# Antibody variants against a peptidase A2 domain

The target was a peptidase A2 domain-containing protein from Alicyclobacillus.

Target sequence (residues unprefixed): MSMAIYRGAIQNDTFYFAPLINGTRVHRMILDTGAFELTFTQKVANQLGLPNLGPIQVGGVGGTAQAYRSECEIEINGNRFPKTPCIVDPSFTEGSGLFGLRFFLENKIMLQLDPVKQTLTVSRA

Starting Fv (heavy chain H: and light chain L:, each numbered sequentially): VH: EVQLVQSGAEVKKPGSSVKVSCKASGYSFIYSSIHWVRQAPGQGLEWIGEIIPAINLTKYNQKFKDRATLTVDKSTSTAYMELSSLRSEDTAVYYCARNDLGGYFYGMVVWGQGTLVTVSS VL: DIQMTQSPSSVSASVGDRVTITCKASQSVSRYRAWYQQKPGKSPKLLIYKGGNLASGVPSRFSDSGSGTDFTLTISSLQPEDFATYFCQQSSLLSWTFGGGTKVEIK

Predicted starting complex, target first:
């Protein structure tokens, strides 16, 4: 059964959408099914008040990059997911961040992307 | 060691369907994406689609979206690609290939041995 | 769909030669690109992924350079085992696309 439908935009084969995180609609989050971690730019992390929970090395083009661990609350149609793990990467500047698969995998949330309607449907397994 | 073992060669008539299987060894099947790629004789590689079993996500090359169906059987760690309304130009070797969901690989690391599908009258 | 144009379609070269293979994408693929090697009768083998990372066991004579729309595979000193066909590939949320391939043949 569908939990929510995100109306987004597809630009250059990239899907941008606006999930509700820490009570704020975060516009231009990138759905990246090739990524694991939920990752934010430093600018967005500051806007969301994300705590620095310790450094982490993340893999990037040409080597590792210095980032830090954090956590946030994601809300989908009134369903709240507190203490959702995420990464803040000061070297990342595309959109607001990458929405990787970890959250969906850990919460058994299925995805359906409709590129014609430019919608992302999320549902419980 | 991760391996992908595909079903055997098939000979099909135009207008029929084929379903190729791809059995993965190991628990990591659920945390992988499985791609399907074909190669006509003497030709290049053509991506058909991708399935990510853990989130039931499928993606299709628009060329194949009306004829291809990707499925998985999680209990047997087996992926399937079905192609309907076969034509002679569908004669090709069909590969399955996997990529692990690790956040930094965007390439197909493990490939099956290939399945020749011949479409002739 | 992103179009991938690979050139040349073939190259005749000798052991020790520097070989370059170029791909052009119809729009930027950024770091989301890879290169594969395929020998006759074999499945493709990943060489380079994510815009310049060597896959495990791939020798350093292979490299990727360029931009998100124009990028090049270089074999700095061709070895006997490098005679094969090479494919570039882009990955995006919606599709994965291969270039047409480049056959590297012994001169």
């Amino acid at each position: 059964m569908s939990m929510a439908i995100y109306r987004g935009a597809i630009q250059n084969d990239t899907f941008y959408f606006a999930p509700l995180i820490n009570g704020t609609r975060v516009h231009r989050m990138i759905l990246d099914t090739g990524a694991f971690e939920l990752t934010f730019t430093q600018k967005v992390a500051n806007q969301l008040g994300l705590p620095n929970l310790g450094p982490i090395q993340v893999g990037g083009v040409g080597g590792t990059a210095q980032a830090y661990r954090s956590e946030c609350e994601i809300e989908i149609n009134g369903n709240r997911f507190p203490k959702t793990p995420c990464i803040v990467d000061p070297s990342f500047t595309e959109g607001s961040g990458l929405f990787g698969l970890r959250f969906f995998l850990e919460n058994k949330i299925m995805l359906q992307l409709d590129p014609v309607k430019q919608t992302l449907t999320v549902s419980r397994a | 060691e991760v391996q992908l073992v595909q079903s055997g060669a098939e000979v099909k008539k135009p207008g029929s369907s084929v379903k190729v299987s791809c059995k993965a060894s190991g628990y990591s099947f659920i945390y992988s994406s499985i791609h399907w790629v074909r190669q006509a004789p003497g030709q290049g590689l053509e991506w058909i689609g991708e399935i990510i079993p853990a989130i039931n996500l499928t993606k299709y090359n628009q060329k194949f979206k009306d004829r291809a169906t990707l499925t998985v059987d999680k209990s047997t760690s087996t992926a399937y690609m079905e192609l309907s309304s076969l034509r002679s130009e569908d004669t090709a070797v069909y590969y399955c290939a996997r990529n692990d969901l690790g956040g930094y690989f965007y390439g197909m690391v493990v490939w099956g041995q290939g399945t020749l599908v011949t479409v002739s009258s | 769909d992103i179009q991938m144009t690979q050139s040349p379609s073939s190259v005749s070269a000798s052991v020790g030669d520097r070989v370059t293979i170029t791909c052009k994408a119809s729009q930027s693929v950024s770091r989301y690109r890879a290169w594969y090697q395929q020998k006759p009768g074999k499945s493709p083998k990943l060489l380079i992924y994510k815009g310049g990372n060597l896959a495990s066991g791939v020798p350093s004579r292979f490299s990727d350079s360029g931009s998100g729309t124009d990028f090049t595979l270089t074999i700095s000193s061709l070895q006997p085992e490098d005679f094969a066909t090479y494919f570039c590939q882009q990955s995006s949320l919606l599709s994965w696309t291969f270039g047409g391939g480049t056959k590297v043949e012994i001169k």

Nobody measured binding here; every structure and outcome was a computed prediction.

1. Basically, H:Lys59Glu pushed predicted binding sharply downward from the start, which was the initial working design. The lysine, in CDR-H2, had hydrogen-bonded to Thr33 in a target loop, and the glutamate candidate could not be placed reliably. A shorter, oppositely charged side chain probably could not reproduce that bond.

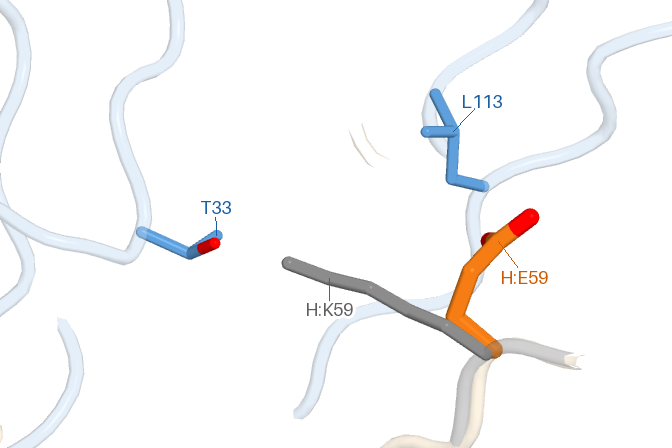
H:Lys59Glu overlaid on the earlier pose, with the old side chain gray, the new one orange, and target Thr33 and Leu113 blue. The close-ups each come from a single predicted structure, whose polar contacts are dashed; the text counts only contacts that most of the models share.

2. For H:Leu101Tyr, the computed binding verdict was unfavorable. This CDR-H3 leucine had rested against the target's own Leu101, on a helix. With tyrosine, no dependable complex emerged, perhaps because a broad ring with a polar tip fitted poorly where aliphatic side chains had met.

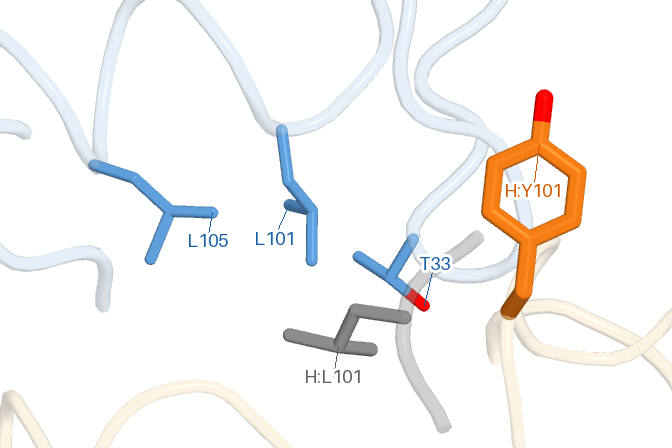
H:Leu101Tyr overlaid on the earlier pose, near target Thr33, Leu101 and Leu105.

3. The predicted binding outcome for H:Lys59Ser, against the working design, was a loss, and the candidate's placement was uncertain. Serine can donate a hydrogen bond but was probably too short to reach Thr33 as lysine had. The penalty was milder than with glutamate, suggesting that negative charge carried an additional cost.

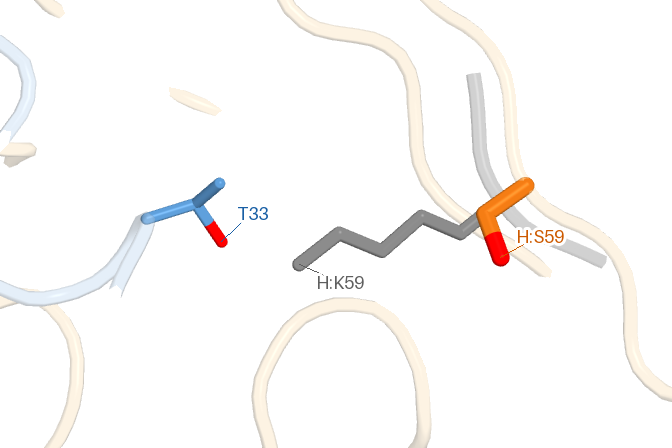
H:Lys59Ser overlaid on the earlier pose, near target Thr33.

4. L:Leu94Ile was expected to weaken binding. The leucine, in CDR-L3, had lain against target Ile10, Asp13 and Pro115, whereas the isoleucine candidate gave no trustworthy arrangement. These isomers are similarly hydrophobic, so the likely difficulty was shape, with isoleucine branching closer to the backbone.

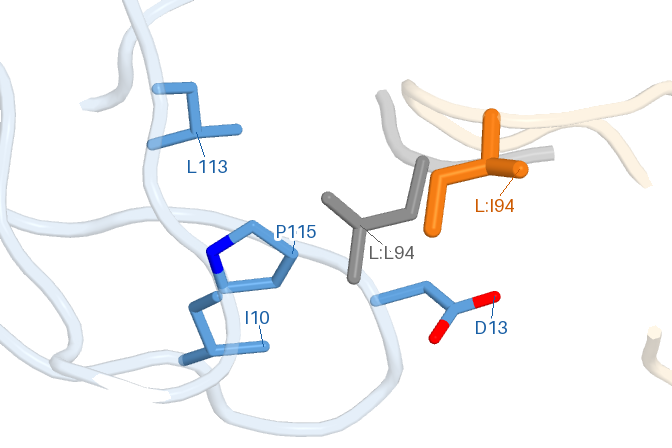
L:Leu94Ile with target Ile10, Asp13, Leu113 and Pro115.

5. L:Leu93His pushed modelled binding downward. This CDR-L3 leucine had nestled among Phe15, Leu31 and Leu113 on the target's strands, with Thr33 alongside. The histidine candidate did not settle convincingly, and a polar ring was plausibly a poor match for so greasy a patch.

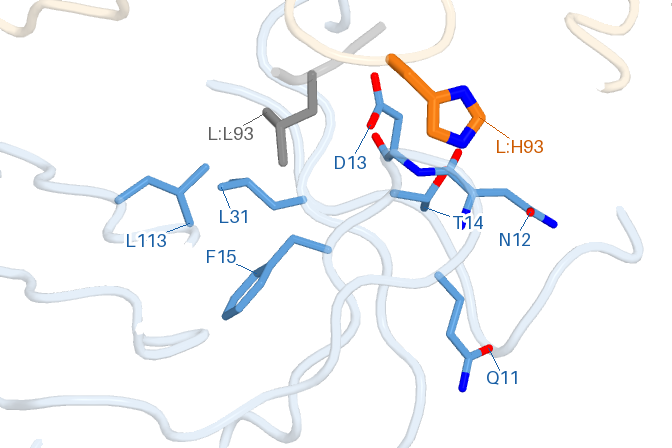
L:Leu93His overlaid on the earlier pose, with target residues including Phe15, Leu31 and Leu113.

6. For H:Ile55Val together with H:Tyr104Glu, the predicted binding verdict was strongly favorable, and this candidate became the working design. In CDR-H2, valine kept isoleucine's packing and backbone-to-backbone hydrogen bond with target Leu111, while trading contact with Leu101 for Phe104. In CDR-H3, the tyrosine had only grazed Gly34, and glutamate found no consistent partner. Elsewhere, L:Gln27 gained a hydrogen bond to the Asn12 backbone. The smaller valine may have seated better between helix and strand, or shedding the tyrosine ring may have helped; neither change was tested alone.

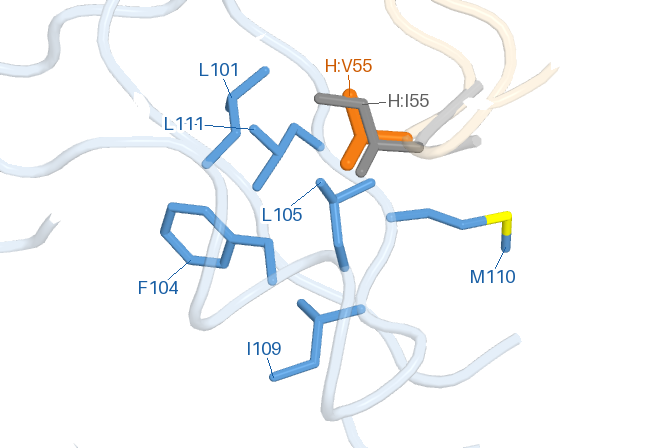
H:Ile55Val with target Leu101, Phe104, Leu105, Ile109, Met110 and Leu111.

7. Against the new working design, the computed binding outcome for L:Leu94Ala was a large loss. The leucine had still touched Ile10, Asp13 and Pro115, and trimming it left the complex poorly defined. A lone methyl group presumably could not cover that surface.

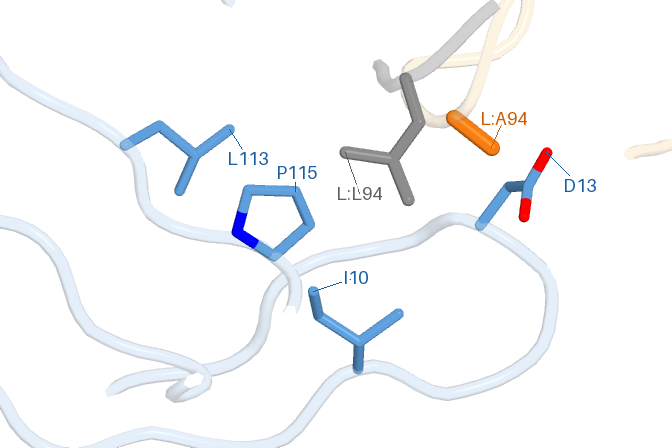
L:Leu94Ala overlaid on the earlier pose, near target Ile10, Asp13, Leu113 and Pro115.

8. L:Leu94Lys was expected to weaken binding severely. Lysine might have paired with nearby Asp13, but no reliable structure supported that idea. Taken with isoleucine and alanine, the result suggested that leucine's particular fit against Ile10, Asp13 and Pro115 mattered more than a complementary charge.

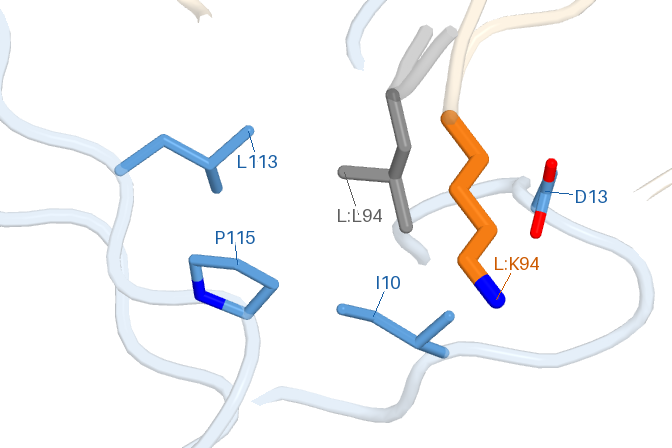
L:Leu94Lys overlaid on the earlier pose, near target Ile10, Asp13, Leu113 and Pro115.

9. Together, H:Asn56Ile and H:Leu57Tyr pushed predicted binding steeply downward. In CDR-H2, the asparagine had leaned on Met110 and the leucine on Thr33 and Leu111; their replacements could not be located with confidence. Branching at H:56 or bulk at H:57 might have disturbed the neighboring backbone bond to Leu111, but the effects could not be separated.

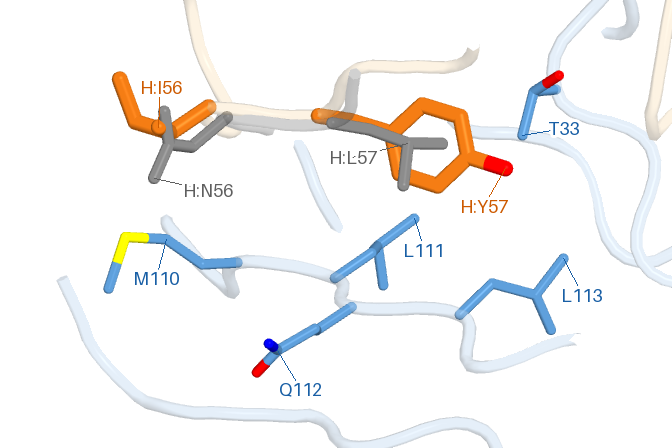
H:Asn56Ile and H:Leu57Tyr with target Thr33, Met110, Leu111, Gln112 and Leu113.

10. For H:Ala54Gly, the modelled binding verdict was favorable, and the change was carried forward. Alanine had pressed against target Leu105, whereas glycine only brushed Leu105, Ile109 and Met110. Meanwhile H:Tyr31, in CDR-H1, gained packing against Phe36, and L:Leu94 lost contact with Ile10. The local contacts did not explain the gain, although removing the methyl group may have let CDR-H2 settle more comfortably.

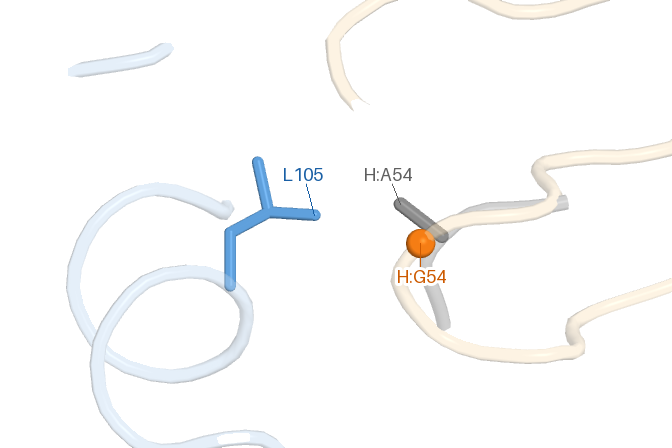
H:Ala54Gly with target Leu105.

11. The predicted binding outcome for L:Leu93His, repeated on the updated working design, was a large loss. Leucine had retained its seat among Phe15, Leu31, Thr33 and Leu113, and histidine again left the placement unresolved. The heavy-chain changes had apparently not relaxed this patch's preference for leucine.

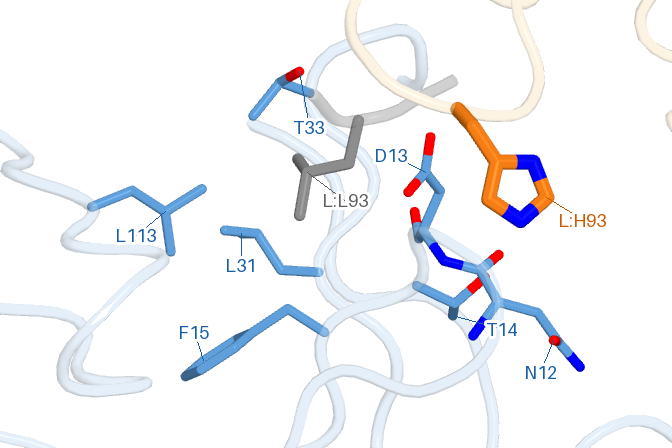
L:Leu93His overlaid on the earlier pose, with target residues including Phe15, Leu31, Thr33 and Leu113.

12. H:Val55Met combined with H:Glu104Leu was expected to weaken binding greatly. Valine had contacted target Phe104, Leu105 and Leu111 and made the backbone bond to Leu111. The candidate adopted a different pose without that bond, with methionine against Phe36, Leu101 and Leu105. The new leucine lay against Asp32, whereas glutamate had lacked a steady partner. Losing the strand pairing or crowding a carboxylate with hydrocarbon could each have been costly, so neither change could take the blame alone.

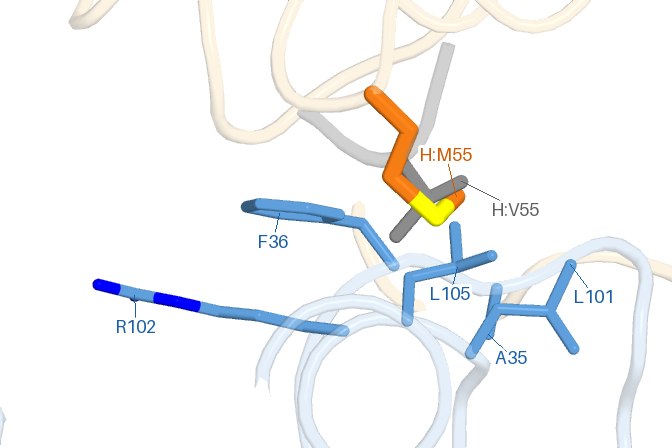
H:Val55Met, with the old binder overlaid on the new pose, near target Ala35, Phe36, Leu101, Arg102 and Leu105.

13. Basically, L:Leu93Trp sent computed binding far downward. No credible arrangement replaced leucine's packing with Phe15, Leu31, Thr33 and Leu113. Tryptophan is largely hydrophobic, so polarity alone seemed insufficient to explain the losses at this position; both it and histidine probably presented an ill-fitting flat ring.

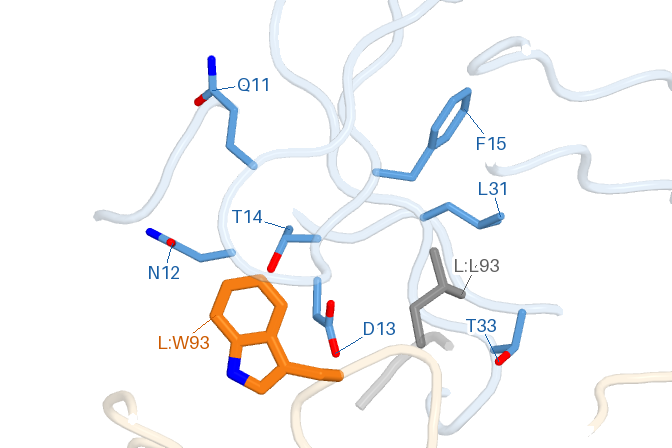
L:Leu93Trp overlaid on the earlier pose, with target residues including Phe15, Leu31 and Thr33.

14. For H:Gly102Arg, the predicted binding verdict was favorable, and the change joined the working design. Glycine in CDR-H3 had scarcely reached Phe36, while arginine packed against it, as its long chain and flat guanidinium group often do with aromatic rings. L:Tyr32 also gained a hydrogen bond to target Asp32, and L:Arg31 lost contact with Val61. Fuller engagement of the loop carrying Asp32 and Phe36 plausibly outweighed that loss.

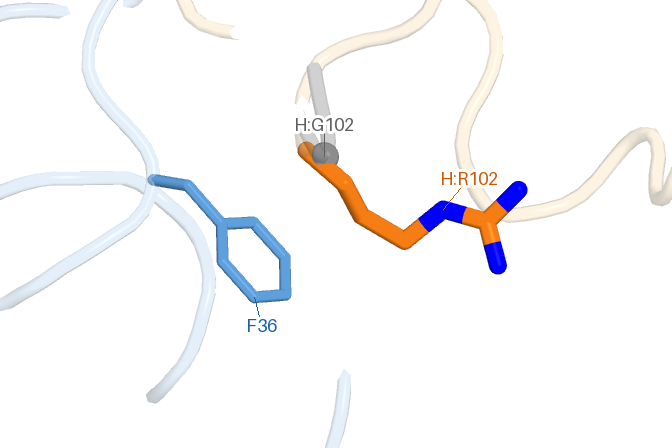
H:Gly102Arg with target Phe36.

15. Relative to the working design, the modelled binding outcome for H:Val55Tyr was a large loss. Valine had fitted among target Phe104, Leu105 and Leu111, and the tyrosine candidate had no well-defined position. Its ring was probably too large to let the backbone approach Leu111 for hydrogen bonding.

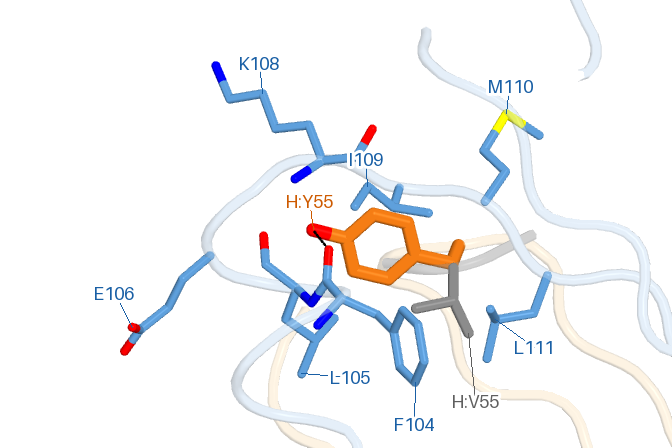
H:Val55Tyr with target residues including Phe104, Leu105, Ile109 and Leu111.

16. H:Asn56Tyr was expected to leave binding about as it was, and it was not kept. Tyrosine rested on Met110 as asparagine had. Across the interface, L:Gln27 lost its packing against Asn12, and L:Ser92 lost its hydrogen bond and packing with Asp13. The position apparently had room for a ring, though the contacts did not show why those losses cost so little.

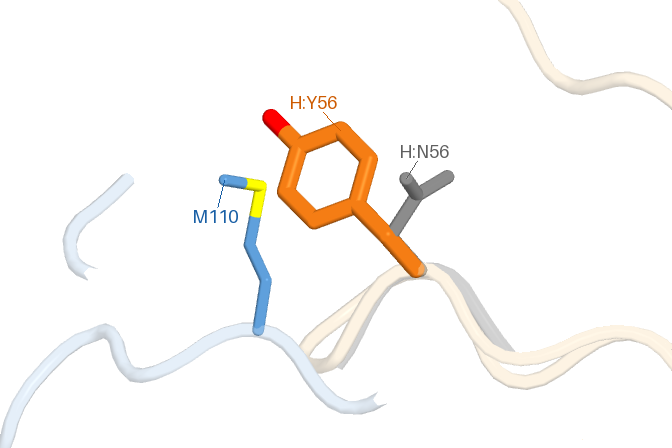
H:Asn56Tyr with target Met110.

The best design overall was candidate 14, carrying H:Ala54Gly, H:Ile55Val, H:Gly102Arg and H:Tyr104Glu. It ranked far above the start, and its interface was predicted with confidence.

Final Fv sequence: VH: EVQLVQSGAEVKKPGSSVKVSCKASGYSFIYSSIHWVRQAPGQGLEWIGEIIPGVNLTKYNQKFKDRATLTVDKSTSTAYMELSSLRSEDTAVYYCARNDLRGEFYGMVVWGQGTLVTVSS VL: DIQMTQSPSSVSASVGDRVTITCKASQSVSRYRAWYQQKPGKSPKLLIYKGGNLASGVPSRFSDSGSGTDFTLTISSLQPEDFATYFCQQSSLLSWTFGGGTKVEIK

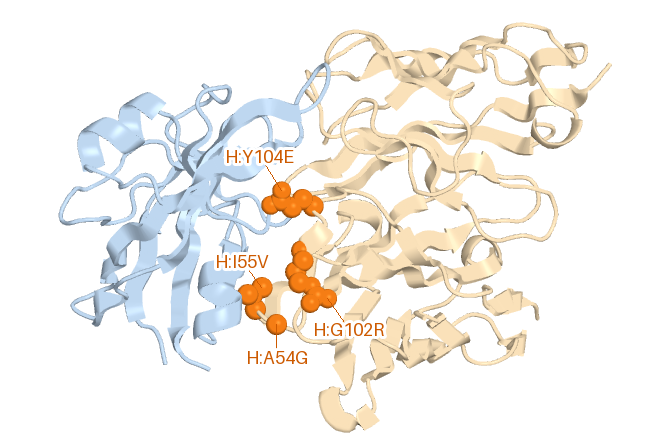
The whole final complex, with the target pale blue, the binder pale orange, and side chains that differ from the start as orange spheres.

On this target's hydrophobic surfaces, the predictions favored closely fitted aliphatic side chains. Leucine was preferred at L:93, against Phe15, Leu31 and Leu113, at L:94, against Pro115, and at H:101, which joined H:Ile52 against target Leu101. The best design placed a compact valine at H:55 against Phe104 and Leu105, with its backbone bonded to Leu111 and glycine beside it at H:54. H:56, over Met110, accepted asparagine or tyrosine.

Along the target's loops, the predictions favored hydrogen-bonding side chains and cover for Phe36. H:Lys59 bonded to Thr33 beside H:Leu57, H:Tyr106 and L:Tyr32 bonded to Asp32, and L:Gln27 and L:Ser92 held Asn12 and Asp13, respectively. H:Arg102 and H:Tyr31 lay against Phe36. H:Glu104, initially without a partner, ended up packed against Ala35 and Phe36 and bonded to the backbone of Phe36 and Glu37, although its own contribution was never isolated.

The predictions disfavored the rings tried at L:93, H:55 and H:101, every replacement tried at L:94, and a short or acidic residue at H:59. They also went against H:Asn56Ile with H:Leu57Tyr and H:Val55Met with H:Glu104Leu, each judged only as a pair.